User: My target is an antibiotic biosynthesis monooxygenase from Clostridia, and I have a 92-residue minibinder for it.

Target: MIKIVAKNYVKADKVNDYIELAKKLVKATNDKDAGCLHYQLYQDATDPQVLTFLEEWESDEHLKQHMEAEHFKEMVPALSEFQEKPGELNIYQVVK

Starting binder: MSLRERMLEIIEKQGDKGKDGVIFQMMYIVLRNAALSDKELAELTKAFIAEKEKLVERLEKIGSEKALKRARNIKEFLEKLRKAVEEFEASQ

Predicted structure:
């Protein structure tokens, strides 16, 4: 199991547009991507411009398939145009 | 071939080594930052390399067989990324 924290810094005037499009990506990912255990958009409780995807995947192969999916290839570039600077990504595995 | 495309090709060719968290992290960073120009991507990649070189040093200090094997795999990956960035910058 792989956990992903994908933190995004969204332009102040694009927060609502980002959320609207990101919700479509969340729905498509949950509907279509095998091995998706959790995929949701969260907004930082103190900074409304910080939008974070929290993700859980059964395996690295499932995560790779997600990144190759047509909805990912279409929606992620569109979302990135609303970012004011590069996002951050952290990848975790369960401590056994 | 663009810098982005070349970096994705490097990542894809890692095979079983591609399961290392550093390689997955780079892959997801590249894909999540899809609007970056190749120039911006080159700068982000250089910062990533510098950060992960510090991880390599920590793995080498641990010095176990597992840590040293991982350090070698990461070094090889980072060198391929560095070469791609250097060739891109030389072409600018």
């Amino acid at each position: 199991m792989i956990k992903i924290v994908a933190k995004n810094y969204v332009k102040a005037d694009k927060v609502n547009d980002y959320i609207e499009l990101a919700k479509k990506l969340v729905k498509a990912t949950n509907d279509k991507d095998a091995g998706c255990l959790h995929y949701q958009l969260y907004q930082d409780a103190t900074d409304p411009q910080v939008l974070t995807f929290l993700e859980e995947w059964e395996s690295d192969e499932h995560l790779k398939q997600h990144m190759e999916a047509e909805h990912f290839k279409e929606m992620v570039p569109a979302l990135s145009e609303f970012q004011e600077k590069p996002g951050e990504l952290n990848i975790y595995q369960v401590v056994k | 071939m663009s810098l982005r495309e070349r970096m994705l090709e490097i990542i894809e060719k890692q095979g079983d080594k591609g399961k290392d968290g550093v390689i997955f992290q780079m892959m997801y960073i590249v894909l999540r930052n899809a609007a970056l120009s190749d120039k911006e991507l080159a700068e982000l990649t250089k910062a990533f390399i510098a950060e992960k070189e510090k991880l390599v040093e920590r793995l080498e200090k641990i010095g176990s067989e597992k840590a040293l094997k991982r350090a070698r795999n990461i070094k090889e990956f980072l060198e391929k990324l560095r070469k791609a960035v250097e060739e891109f910058e030389a072409s600018q």

What is the site like?

Reply: It spans strands bearing target I4, E55, L89 and I91, helices bearing target D60, L63, M67, F72 and S80, and a loop around target P86. The binder meets it mainly with its second helix and the following loop. All the structures and shifts in binding here come from computation, not measurement.

User: Does F24L give stronger binding than the starting design?

Reply: Yes, stronger binding is predicted. On the binder's second helix, F24 rests against the acidic target D60, whereas leucine reaches target L63 and I91. These nonpolar partners probably suit a hydrophobic side chain better. F24L carries forward.

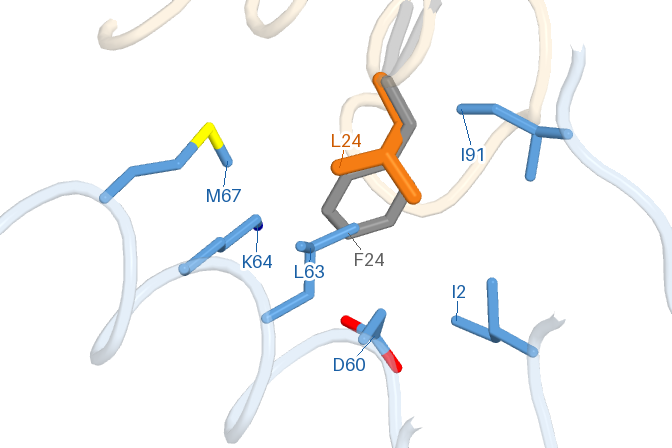
F24L, with the old side chain in gray, the new one in orange and target residues, including D60, L63 and I91, in blue. Throughout, dashed lines are the polar contacts of just the one model drawn; some don't hold up in repeat predictions, and the text doesn't count them.

User: Suppose I add G21H. What happens to binding?

Reply: Predicted binding increases. Early in the second helix, G21 only grazes target I91, while histidine hydrogen-bonds to target D60, plausibly giving that carboxylate a useful polar partner. Binder R32 and A34 also take over from A35 in making backbone hydrogen bonds to target S80. G21H is kept.

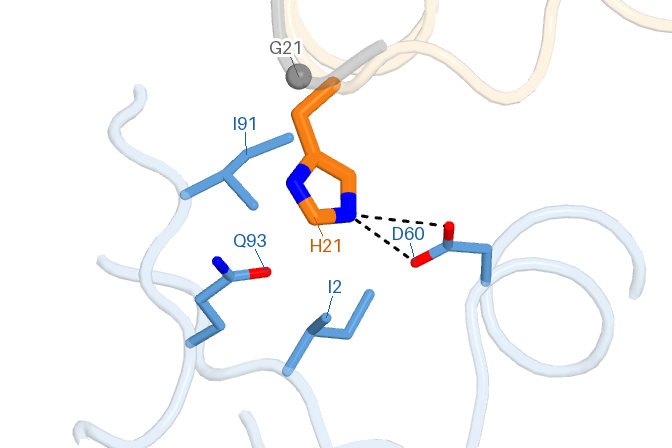
G21H beside target I2, D60, I91 and Q93.

User: Is the A34L variant worth synthesizing for tighter binding?

Reply: No, it is expected to bind far worse. In the loop after the second helix, both residues touch target P77, but with leucine, binder positions 32 and 34 lose their backbone hydrogen bonds to target S80. The extra bulk may displace the loop, and A34 stays.

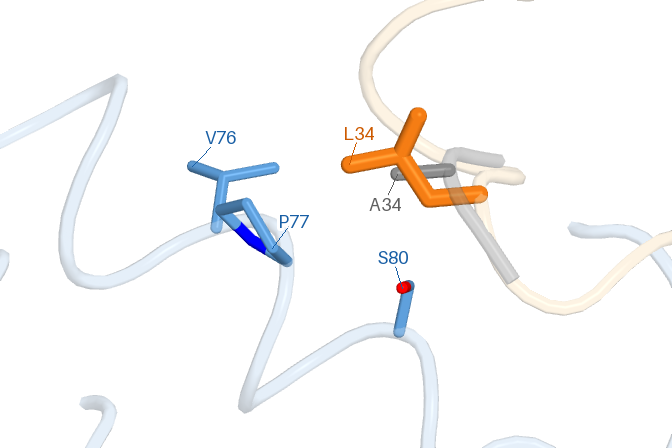
A34L with target V76, P77 and S80.

User: Does A35M, next door, improve on the best design so far?

Reply: No, modelled binding weakens. Alanine sits against target S80 and E81. Methionine trades E81 for target Q83 and K85 and makes a backbone hydrogen bond to S80. However, binder R32 loses its own bond to S80, and binder L24 leaves target L63 and I91. Those losses may outweigh the gains, and A35 stays.

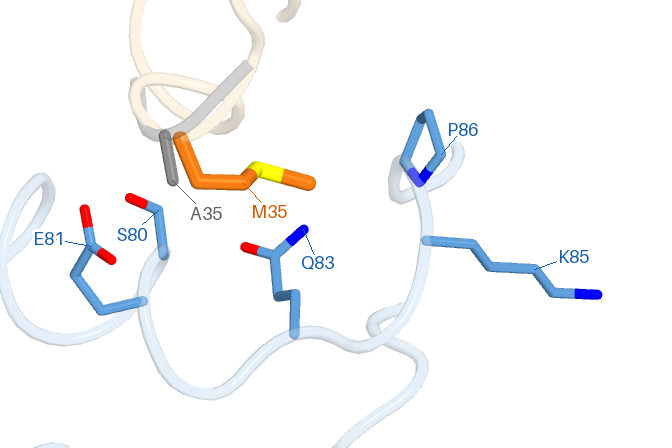
A35M among target S80, E81, Q83 and K85.

User: What happens if I introduce Y28V?

Reply: Predicted binding falls sharply. From the middle of the second helix, Y28 nestles among target I4, L63, M67, F72 and L89 and hydrogen-bonds to target E55 and H66. The valine variant cannot be placed reliably, but such a short side chain presumably cannot fill that pocket.

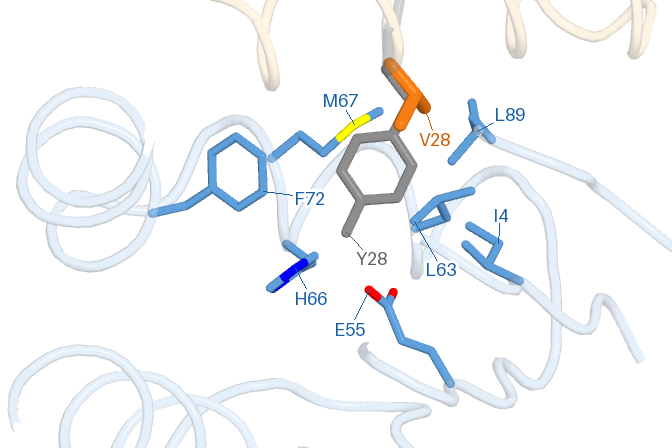
Y28V with target I4, E55, H66, M67 and F72.

User: Would R32V be worth making?

Reply: No, it probably binds far worse. At the end of the second helix, R32 lies against target A6 and F53, hydrogen-bonds to target Y39 and forms a salt bridge with target E55. No dependable pose emerges with valine, which likely lacks the reach to replace those interactions.

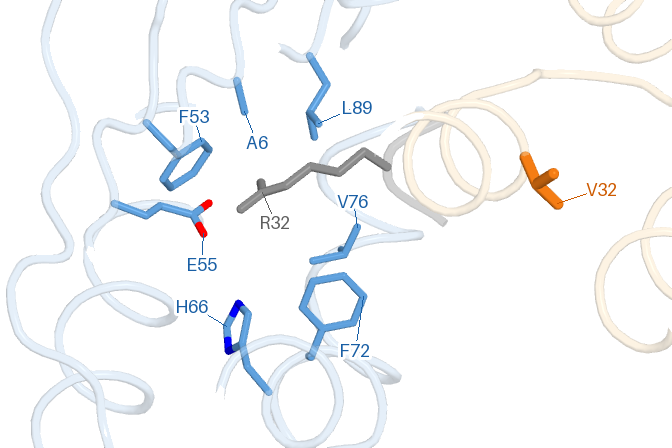
R32V overlaid on the earlier design's pose, near target A6, F53 and E55.

User: Does R32K, which keeps the charge, strengthen binding?

Reply: No, computed binding is much weaker. Lysine only brushes target A6, Y39, F53 and E55, without arginine's salt bridge or hydrogen bonds. It seems to bring a charge into the pocket without finding a partner for it.

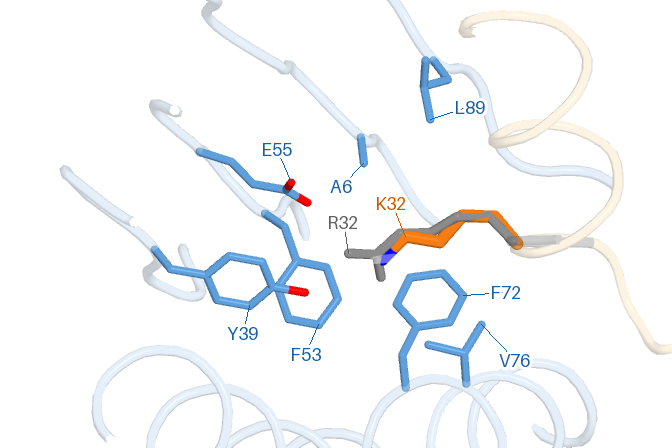
R32K with target A6, Y39, F53 and E55.

User: And if I introduce R32I?

Reply: Binding is predicted to drop steeply. Isoleucine cannot make arginine's polar contacts with target Y39 and E55, and the variant's placement is uncertain. A short, branched side chain may be the wrong shape here. R32 stays after this step.

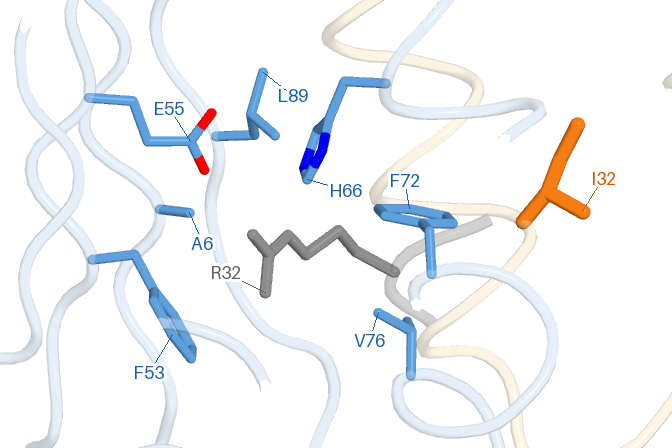
R32I superimposed on the earlier design's pose, beside target A6, E55 and L89.

User: Is Y28F worth synthesizing if I want tighter binding?

Reply: No, it is expected to bind far worse. Phenylalanine keeps the nonpolar contacts with target I4, L63, M67, F72 and L89 but loses the hydrogen bonds to target E55 and H66. The mutation removes only the hydroxyl, which suggests that this group matters greatly. Y28 remains.

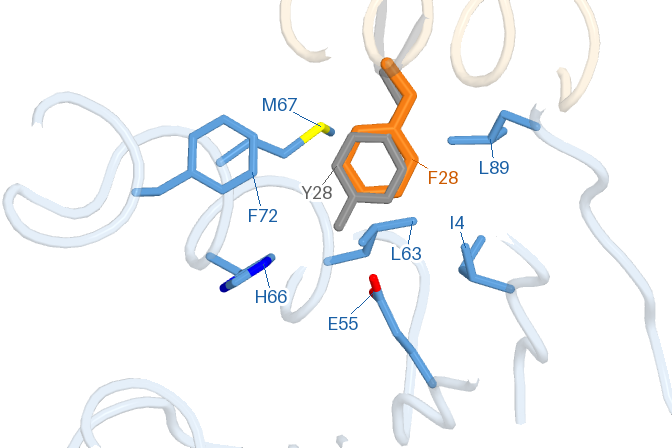
Y28F among target E55, L63, H66, M67 and F72.

User: Does A34I bind more strongly than the best design so far?

Reply: No, predicted binding weakens greatly. Isoleucine still touches target P77, but backbone bonding to target S80 shifts from binder positions 32 and 34 to A35, and binder L24 loses its packing. As with leucine, the loop appears to accommodate bulk poorly here, and alanine stays.

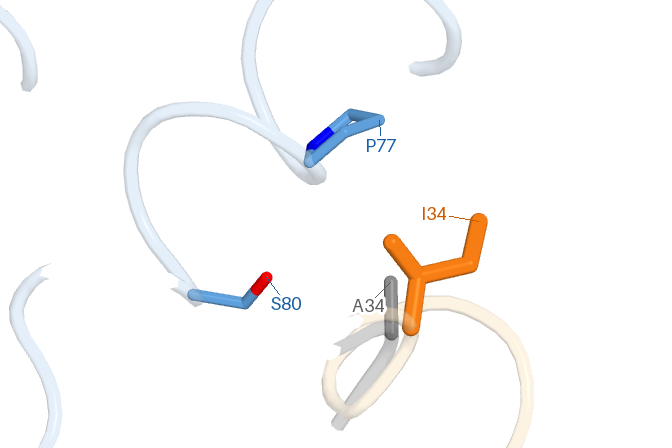
A34I next to target P77 and S80.

User: Say I introduce R32M. What does binding do?

Reply: It increases in the prediction. Methionine gives up arginine's bonds to target Y39 and E55 and lies along target A6, G87, E88 and L89. Binder Y28 gains contact with target A6, though it loses its hydrogen bond to target H66. A flexible, unbranched chain may fit against these residues without the cost of burying a charge. R32M joins F24L and G21H.

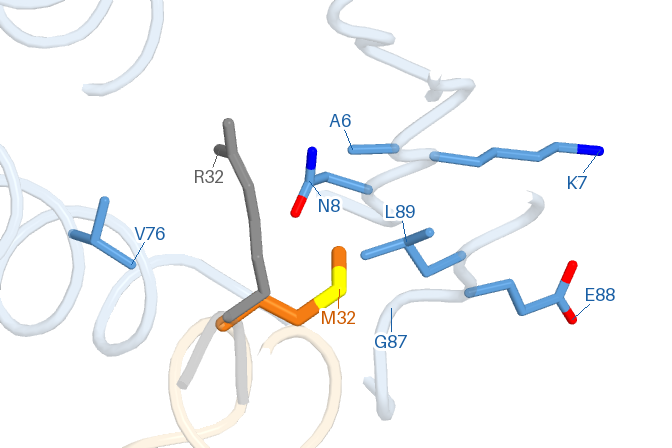
R32M with target A6, G87, E88 and L89.

User: Is L31I worth making on that background?

Reply: No, it probably binds far worse. L31, on the second helix, contacts target M67 and F72. The isoleucine variant has no trustworthy pose, so contacts cannot explain the drop, though branching nearer the backbone might spoil the fit. L31 is retained.

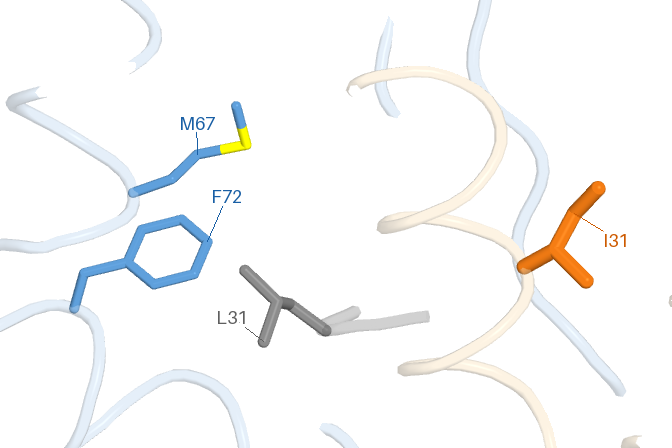
L31I laid onto the earlier design's pose, with target M67 and F72.

User: Does Y28F strengthen binding now that the binder has M32?

Reply: No, modelled binding again weakens greatly, this time with no reliable placement. Tyrosine still hydrogen-bonds to target E55 in the best design so far, so its hydroxyl seems important with either residue at binder position 32.

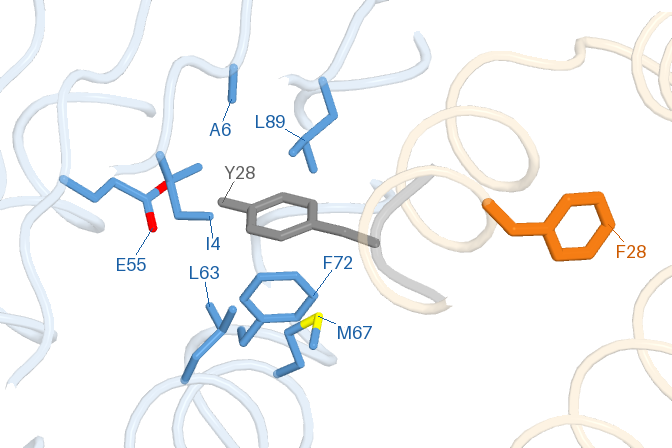
Y28F overlaid on the earlier design's pose, near target A6, E55 and F72.

User: What happens with H21E?

Reply: Predicted binding decreases sharply. Binder H21 hydrogen-bonds to target D60 and now also touches target Q93. The variant's pose is unresolved, but glutamate would put a negative charge near that aspartate, making repulsion a reasonable guess.

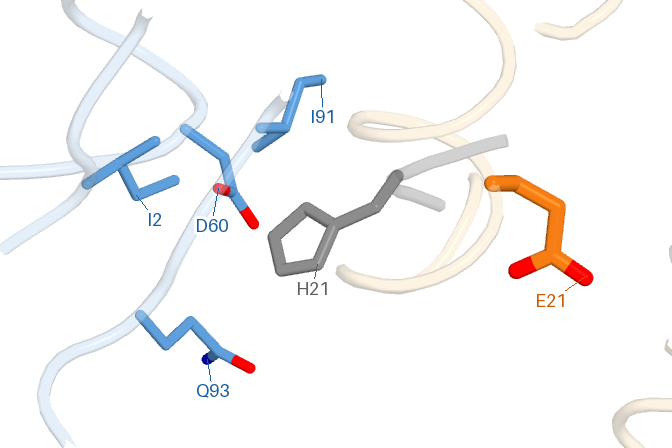
H21E set on the earlier design's pose, beside target D60 and Q93.

User: Would H21W be worth synthesizing?

Reply: No, far weaker binding is expected, and no clear pose emerges. Tryptophan may be too large to sit by target D60 and Q93 and reproduce histidine's hydrogen bond. H21 stays.

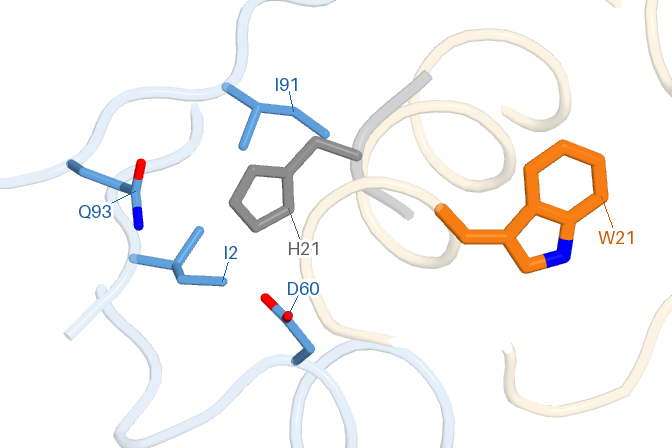
H21W superimposed on the earlier design's pose, with target D60, I91 and Q93.

User: Does M32H bring stronger binding?

Reply: No, computed binding is much weaker. Histidine contacts target F72 and V76 on the helical side of the site, abandoning methionine's contacts with target A6, G87, E88 and L89. A rigid polar ring apparently cannot follow the same path, and M32 stays.

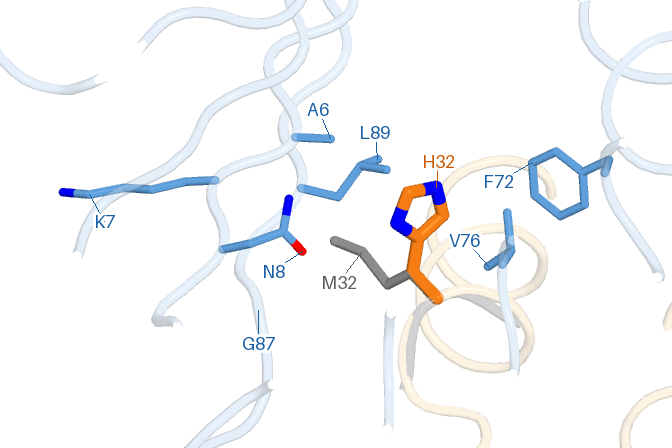
M32H among target A6, F72, V76 and L89.

User: If I introduce Y28N, how does binding respond?

Reply: It is predicted to fall a long way. Asparagine retains only target M67 and L89 from tyrosine's pocket and makes no hydrogen bond to target E55. Binder M32 also loses most of its packing, which hints that tyrosine helps seat its neighbor. Y28 is kept.

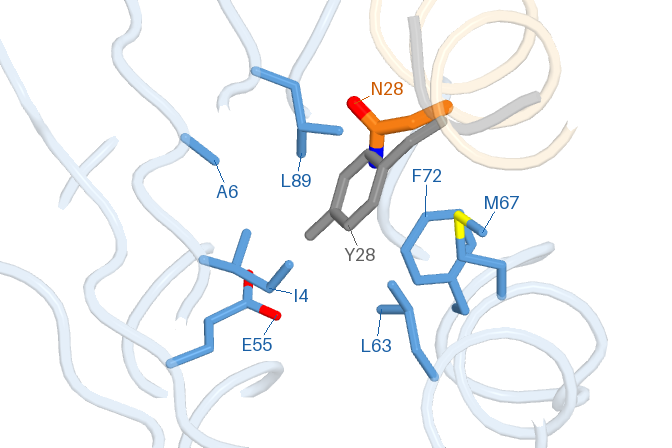
Y28N with target E55, M67, F72 and L89.

User: Is M32L a variant worth making?

Reply: No, it probably binds far worse. Leucine is hydrophobic too, but the variant cannot be positioned with confidence. Taken with valine and isoleucine, this suggests that branched chains fit poorly where methionine meets target A6 and L89. M32 remains.

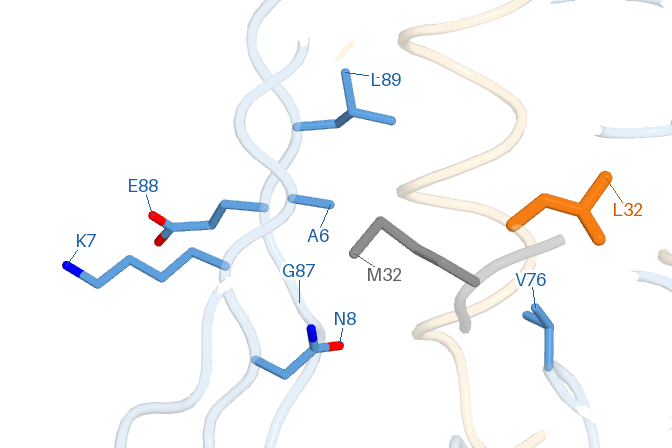
M32L laid onto the earlier design's pose, near target A6, G87, E88 and L89.

User: Does G15Y bind more strongly than the best design so far?

Reply: Yes, stronger binding is predicted. On the binder's first helix, G15 hardly reaches target K64. Tyrosine rests against that lysine and hydrogen-bonds to target E61. Binder E12 also gains a salt bridge with target K64, and binder L24 picks up target L63 and K64. The gain plausibly comes from drawing the first helix into the interface. G15Y carries forward.

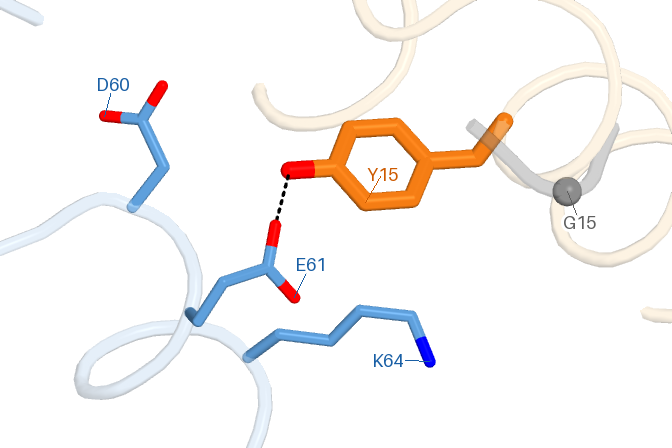
G15Y with the old binder laid onto the new pose, beside target D60, E61 and K64.

User: Which design is best overall?

Reply: The one with G15Y, G21H, F24L and R32M. It is predicted to bind far better than the start, and its interface is modelled with confidence.

Final binder: MSLRERMLEIIEKQYDKGKDHVILQMMYIVLMNAALSDKELAELTKAFIAEKEKLVERLEKIGSEKALKRARNIKEFLEKLRKAVEEFEASQ

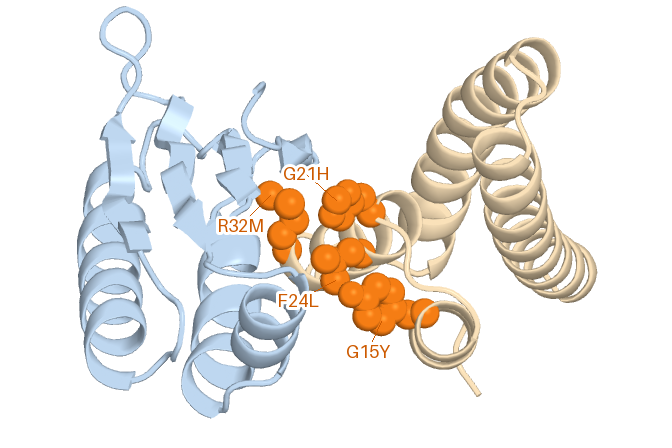
The whole final complex, with the target in pale blue, the binder in pale orange and the side chains that differ from the start as orange spheres.

User: What does this target want from a binder?

Reply: The predictions favor a hydrophobic helix face centered on binder Y28, whose ring fills the pocket between the target's strands and helices while its hydroxyl bonds to target E55. Around it, they favor leucine at binder position 24 near target L63, leucine at 31 against target M67 and F72, and an unbranched, uncharged methionine at 32 along target A6 and L89.

At the edge, they favor hydrogen-bonding partners for the target's acidic residues: binder H21 for target D60, and binder Y15 for target E61. In the binder's loop, small alanines at 34 and 35 are preferred beside target P77 and S80.

They argue against removing the hydroxyl or ring at binder position 28, using isoleucine at 31, placing glutamate or tryptophan at 21, and enlarging the loop alanines. At 32, lysine, histidine and the branched side chains all fare poorly. Even mutations that look conservative, such as Y28F, L31I and M32L, carry large predicted costs at the center of this interface.